User: The target is a bacterial 3-dehydroquinate dehydratase.

Target sequence: MADIAVIHGPNLNMLGKREPEIYGAMEFDQLNEAIRRMGEQLGHNVQIFQSNHEGAIVDYIQGLSGKSNAIVINPGAFTHTSIAIRDALLAVGIPVIEVHMSNIHKREKFRTKSYICDIALGSIIGFGAQSYLLALAALSGVLGGQKQ

Starting minibinder: HFIITADIMLDFYDRLKKAGKKELSEEDAEEYKKIVKEEVPDEMGEGLADVMAEILRDVVRRKLNQ

Computed backbone of the complex, before any changes:
Amino acid sequence: MADIAVIHGPNLNMLGKREPEIYGAMEFDQLNEAIRRMGEQLGHNVQIFQSNHEGAIVDYIQGLSGKSNAIVINPGAFTHTSIAIRDALLAVGIPVIEVHMSNIHKREKFRTKSYICDIALGSIIGFGAQSYLLALAALSGVLGGQKQ
Amino acid sequence: HFIITADIMLDFYDRLKKAGKKELSEEDAEEYKKIVKEEVPDEMGEGLADVMAEILRDVVRRKLNQ
Repeated sequence: MADIAVIHGPNLNMLGKREPEIYGAMEFDQLNEAIRRMGEQLGHNVQIFQSNHEGAIVDYIQGLSGKSNAIVINPGAFTHTSIAIRDALLAVGIPVIEVHMSNIHKREKFRTKSYICDIALGSIIGFGAQSYLLALAALSGVLGGQKQ
Repeated sequence: HFIITADIMLDFYDRLKKAGKKELSEEDAEEYKKIVKEEVPDEMGEGLADVMAEILRDVVRRKLNQ
């Protein structure tokens, strides 16, 4: 059993209300319920945090030190701009998977740069809500241990 | 570090569609899992590939079996 923090960046709380062609019609509460259910099925404790404020995300990440075994983060627009979030993730040293619901490489050109991807274990992009669930599945092997 | 986009699934789905497949066979599922596992570190590959194959199976059932 492991403790996993799932972090949603700006505007993810509006899921299901705007731009359904980009994010789908699923509401934010439904997304979080699916994430929690997948975590339970995998035998993990999942905590979920969302903020539109860069500093709040930084503070939340810092608070995970010594408490969380892994991070799944969809930084939203901060993916492309936030050295602060990048540095917070580096400082806590917790394994990170970056996720995006849409294929950010098929949108505006300024969305192809990620300050998170090179410090993460990997990125899962464009599966909608499944991007988060796939991240949890990927982490199970790492967090379940390969010890004998 | 790894990068997985939805194209890895869409490309395989298109291959199945062109082959006239109506369901995801065990042979095709195992081939798809191999493709996925080649994209990620070994310790993450088994769990990730299993879930991705289940998603693909559901997509094939919904889109091609009807």

Model: All structures and effects discussed here come from computational prediction, with no measurements of binding behind them.

User: The first mutant has binder substitutions A6N, D7V and L48Q. A6 makes a backbone hydrogen bond with target I125 and touches G126 and F127, D7 forms a salt bridge with target K106, and L48 rests on target L134 and A138. What happens?

Model: This is expected to hurt badly, and the starting design remains the parent. No reliable binding mode emerges. Removing a charge pair and making a hydrophobic contact polar could both contribute.

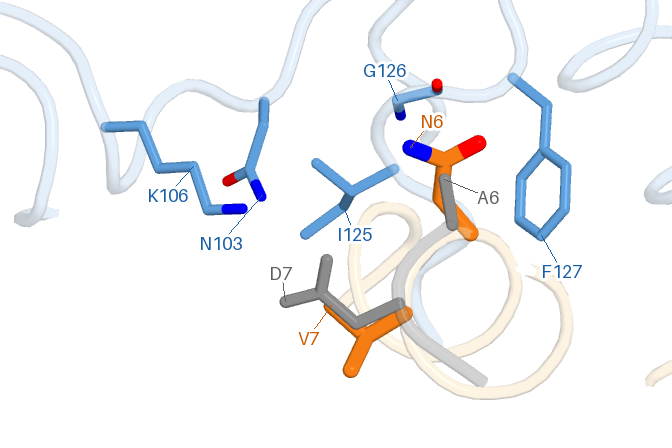
A6N and D7V overlaid on the parent's pose near target K106, I125 and F127, with old side chains gray, new ones orange and target residues blue. Throughout, dashed lines are the polar contacts of just the one model drawn; the text follows the consensus of the predictions, so the two can differ.

User: What about A6M, D7E and L48R, at the same three contacts?

Model: They are predicted to be strongly deleterious, leaving the binder's placement uncertain. Glutamate keeps the negative charge, but methionine may crowd position 6, and arginine brings a charge to a nonpolar patch.

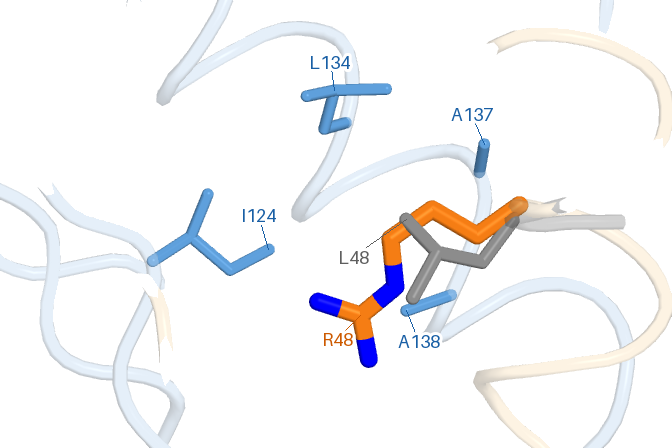
L48R overlaid on the parent's pose beside target L134 and A138.

User: Next are I4F and M44F. I4 pairs its backbone with target S123 and I125 and touches F127, while M44 meets target L121, A138 and V142.

Model: The pair is expected to hurt considerably. Both phenylalanines keep the old contacts and F4 adds target I124, but binder M9 loses target F127. The rings may disturb neighboring packing, though the contacts hardly explain so large a drop.

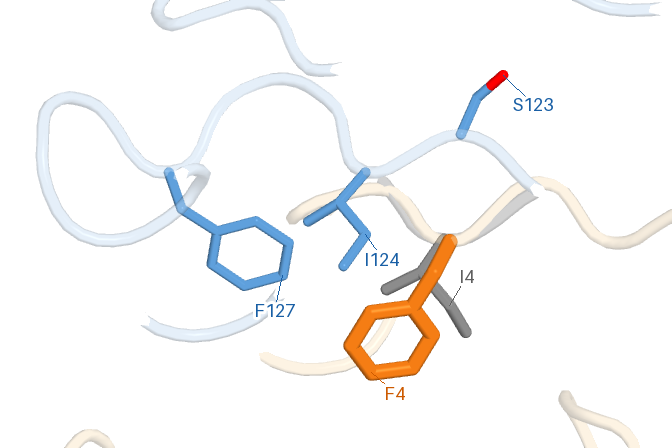
I4F with target S123, I124 and F127.

User: How do H1W, T5Y and V51M fare? H1 touches target L121, T5 lies against target I125, and V51 meets target M38, L134 and A137.

Model: The predicted effect is severely deleterious, with no dependable picture of the complex. All three side chains grow, so crowding is plausible, but its location is unknown.

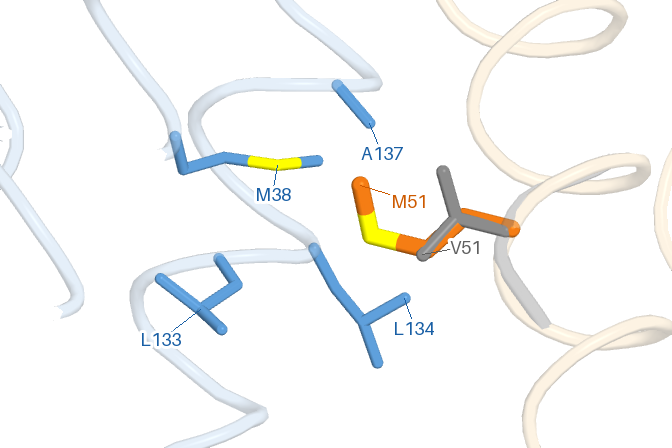
V51M overlaid on the parent's pose near target M38, L134 and A137.

User: And I8V with L48Q? I8 only grazes target F127, whereas L48 sits on target L134 and A138.

Model: These should hurt greatly, and the binder has no well-defined position. Trimming a marginal contact seems the milder change, so I suspect the polar glutamine, although neither substitution is tested alone.

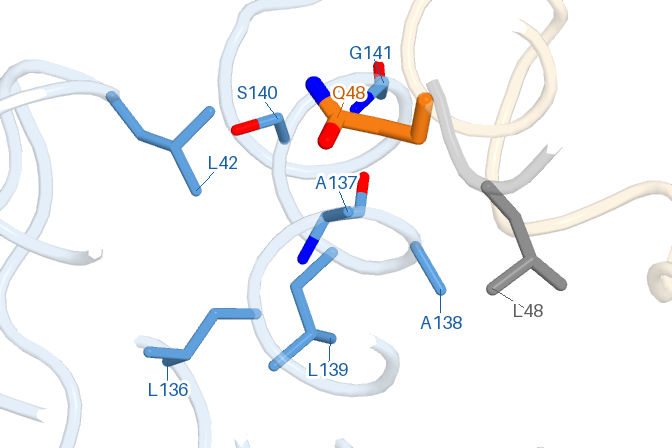
L48Q overlaid on the parent's pose near target A137 and A138.

User: Now take H1P and L48F. H1 contacts target L121, and L48 covers target L134 and A138.

Model: This mutant is predicted to be beneficial and becomes the parent. P1 touches target D118 instead, while F48 keeps both contacts and also reaches target I124. The ring may fill the nonpolar patch more fully, or proline may steady the start of the binder's strand.

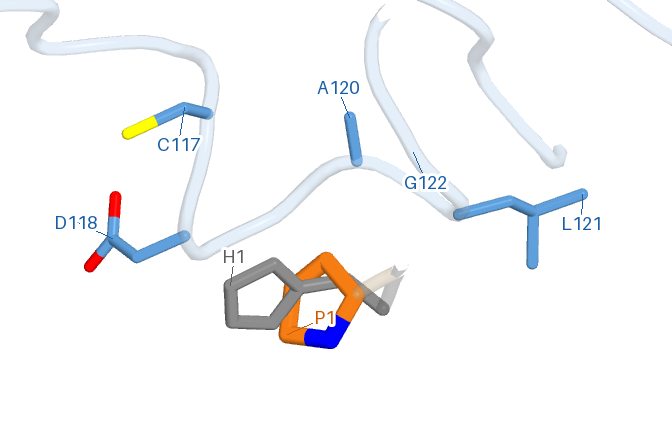
H1P with target D118 and L121.

User: On that parent, what do D7Y, E43D and F48Y do? D7 pairs with target K106, E43 touches target V142, and F48 lies on target I124, L134 and A138.

Model: They are expected to hurt a great deal, and the docking becomes unreliable. Y7 cannot form a salt bridge, and the hydroxyl of Y48 may lack a partner among those nonpolar residues.

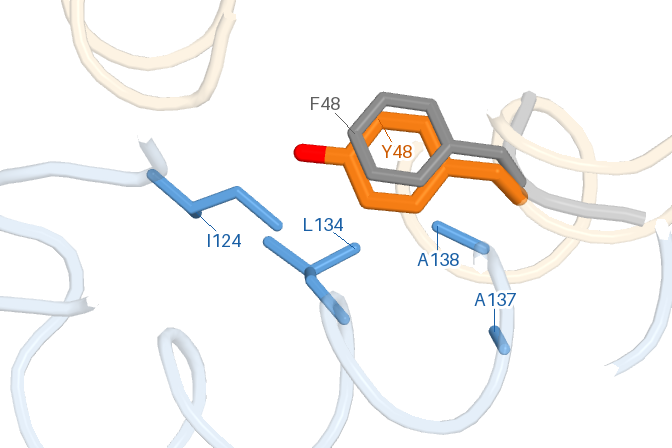
F48Y overlaid on the parent's pose beside target I124, L134 and A138.

User: Consider P1K, M52I and I55Y. P1 touches target D118, M52 spans target F127 and L134, and I55 meets target Q130 and L134.

Model: A strongly deleterious effect is predicted. K1 keeps D118 and adds a hydrogen bond to the backbone of target C117. I52 loses F127, and Y55 exchanges L134 for F127. Perhaps the branched isoleucine lacks methionine's reach, and the new hydrogen bond does not compensate.

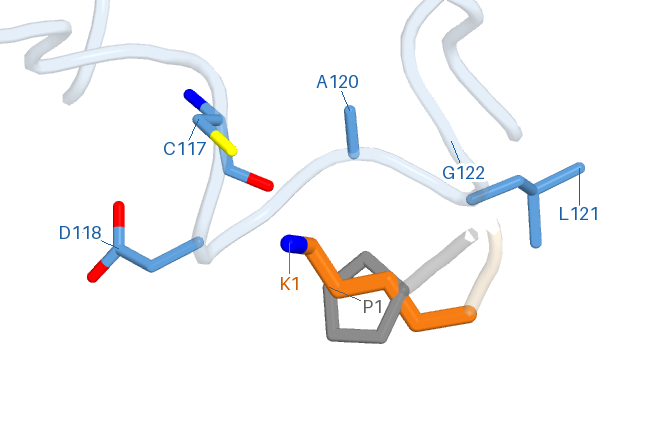
P1K with target C117 and D118.

User: What of I4L, A6F and D7N? I4 and A6 both bond to the backbone of target I125 and touch F127, and D7 pairs with target K106.

Model: Expect them to hurt badly. No trustworthy complex is predicted. Leucine favors strands less than isoleucine does, phenylalanine may be too large at position 6, and asparagine removes the charge.

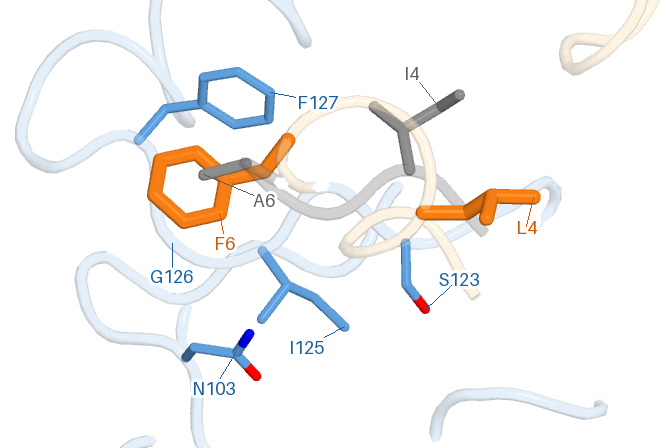
I4L and A6F overlaid on the parent's pose near target S123, I125 and F127.

User: Another mutant combines F2I and A6T. F2 pairs with the backbone of target L121 and S123 and packs against I97, L121, G122 and I124. A6 adjoins target I125, G126 and F127.

Model: The combination is predicted to be highly deleterious, with the binding mode unresolved. Isoleucine probably cannot cover the ring's broad footprint, and branched threonine may fit poorly so close to the target backbone.

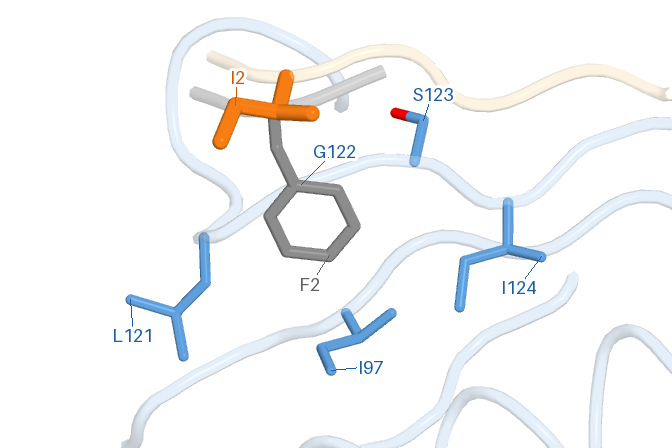
F2I with target I97, L121 and I124.

User: How about F2L, I4W and M44F? F2 has those same contacts, I4 touches target F127 while pairing with S123 and I125, and M44 now meets target A138 and V142.

Model: These too are expected to hurt severely, and the binder cannot be placed with confidence. Both mutants that enlarge positions 4 and 44 together fare poorly, suggesting limited room at one or both.

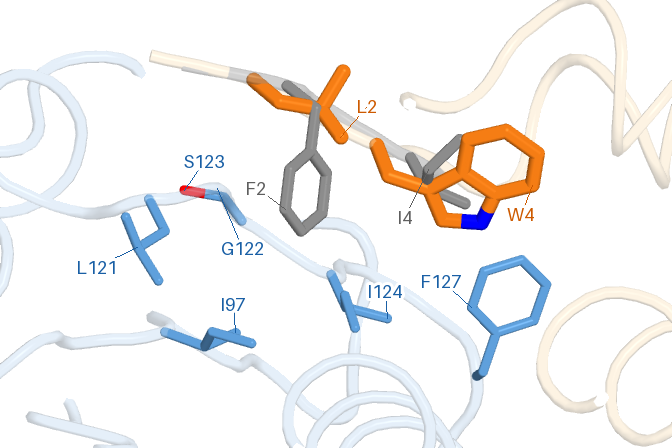
F2L and I4W with target L121, I124 and F127.

User: Next come I3V, A6L and M44Y. I3 brushes target S123 and I125, A6 touches target G126 and F127, and M44 touches target A138 and V142.

Model: The prediction is strongly deleterious, without a credible docked structure. Extra bulk at 6 or 44 seems a likelier cause than the small trim at 3.

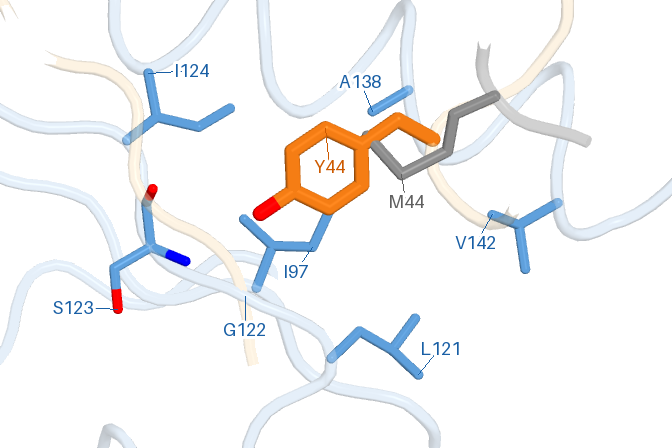
M44Y overlaid on the parent's pose near target A138 and V142.

User: And I3N, T5L and D7V? I3 lightly contacts target S123 and I125, T5 rests on I125, and D7 pairs with target K106.

Model: They are expected to hurt markedly, leaving the interface undefined. The salt bridge is no longer possible, and replacing two beta-branched residues may weaken the binder's strand.

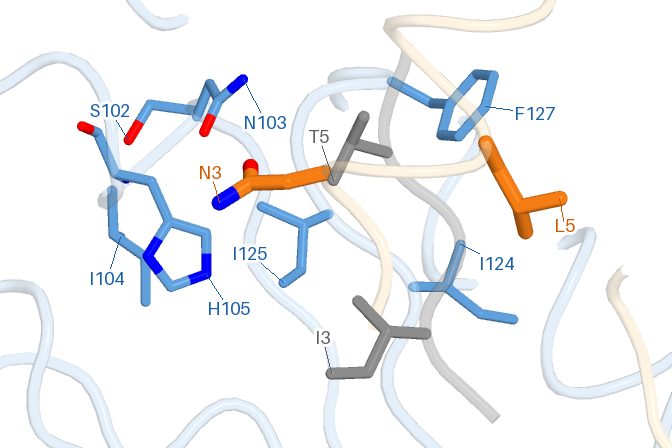
I3N and T5L overlaid on the parent's pose near target H105 and I125.

User: What follows from I8M, M44A and M52E? I8 skims target F127, M44 meets target A138 and V142, and M52 lies on target F127 and L134.

Model: A large deleterious effect is predicted. M8 makes no lasting contact, A44 loses V142, and binder T5 loses target I125. E52 keeps both neighbors, but a carboxylate against hydrophobic side chains is probably costly.

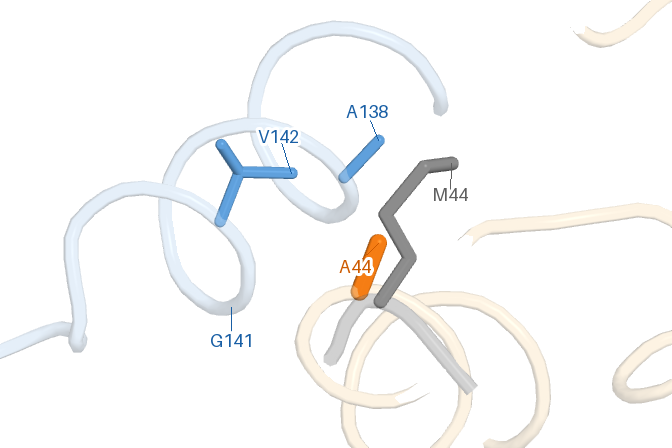
M44A with target A138, G141 and V142.

User: Take T5M, A6Y and M52V. T5 touches target I125, A6 sits by target G126 and F127, and M52 bridges target F127 and L134.

Model: This set should hurt substantially, and its placement is unreliable. Tyrosine may overcrowd position 6, while valine is short and poorly suited to the helix at 52.

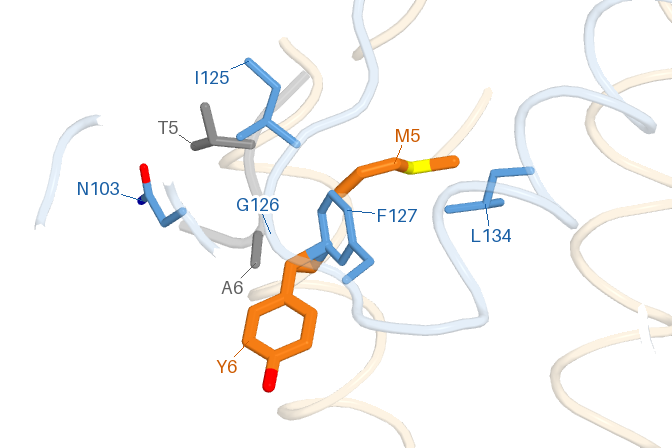
T5M and A6Y with target I125, G126 and F127.

User: What about P1H, F2V and A6G? P1 touches target D118, F2 covers target I97, L121, G122 and I124, and A6 meets target G126 and F127.

Model: They are predicted to be very deleterious, with no clear binding mode. The starting design accommodates H1, so I suspect lost packing at 2 or glycine's flexibility at 6.

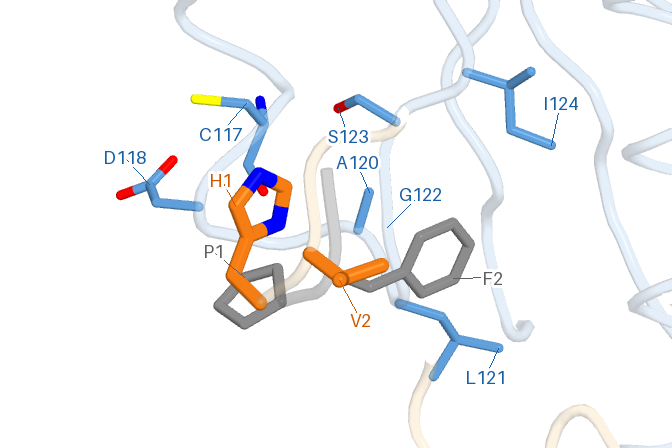
P1H and F2V with target D118, L121 and I124.

User: Now A6S, F48L and V51A. A6 bonds to the backbone of target I125 and touches G126 and F127. F48 contacts target I124, L134 and A138, and V51 meets target L134 and A137.

Model: This mutant is expected to help, and it becomes the parent. S6 keeps alanine's contacts and adds a hydrogen bond to the G126 backbone. L48 gives up I124, A51 only brushes its neighbors, and binder F2 loses target I97. Serine's small donor group may outweigh those losses, though its effect is not isolated. The ring at 48 is evidently dispensable here.

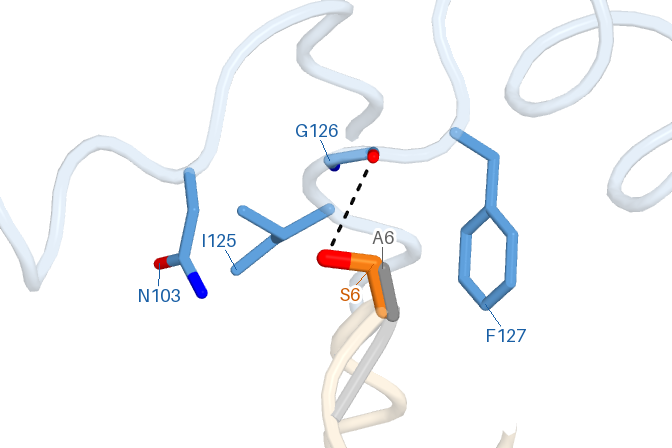
A6S with target I125, G126 and F127.

User: On this parent, how do I8L, L10W and I55F fare? I8 grazes target F127, L10 has no persistent target contact, and I55 meets target Q130 and L134.

Model: They are predicted to be beneficial and are carried forward. Neither L8 nor W10 contacts the target steadily, while F55 keeps Q130 and trades L134 for F127. Aromatic packing could explain the gain, but so could effects on the binder's fold. Y55 makes the same contacts in an unfavorable mutant, so its hydroxyl or accompanying substitutions may matter there.

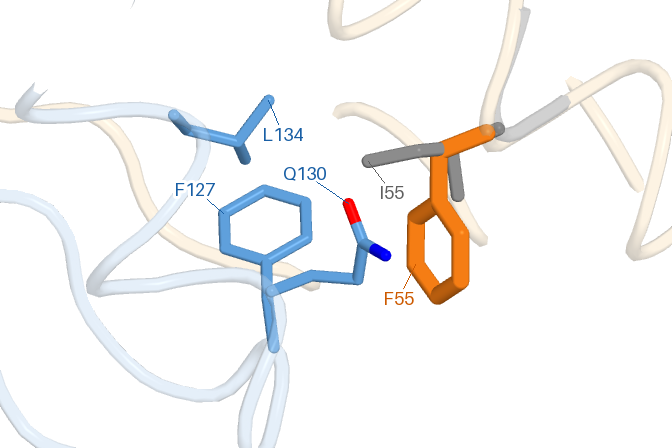
I55F with target F127, Q130 and L134.

User: Which design is best overall, and what does this target want?

Model: The best is that last mutant: PFIITSDLMWDFYDRLKKAGKKELSEEDAEEYKKIVKEEVPDEMGEGLADAMAEFLRDVVRRKLNQ

It differs from the start by H1P, A6S, I8L, L10W, V51A and I55F, and is predicted to be far better, with a confidently modelled interface.

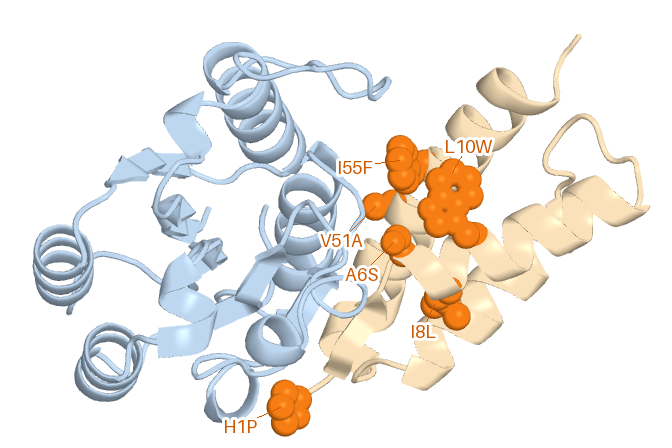
The final complex, with the target pale blue, the binder pale orange and side chains that differ from the start as orange spheres.

The predictions favor a short binder strand paired with the backbone of target L121, S123 and I125, with aromatic F2 and branched I4 supplying the packing. Binder position 6 seems to need a small side chain, with serine able to bond to target G126. Acidic D7 pairs with target K106 and, in the final design, also hydrogen bonds to N103.

Beside the strand, the predictions favor a hydrophobic helix face: M44 on target L121, A138 and V142, leucine or phenylalanine at 48 on L134 and A138, and M52 and F55 joining M9 around target F127. Position 51 can be small.

They argue against bulk at 4 and 6, losing the ring at 2 or the charge at 7, replacing M44, and putting polar groups at 48 or 52. Because every mutant combines substitutions, each of these preferences is an inference.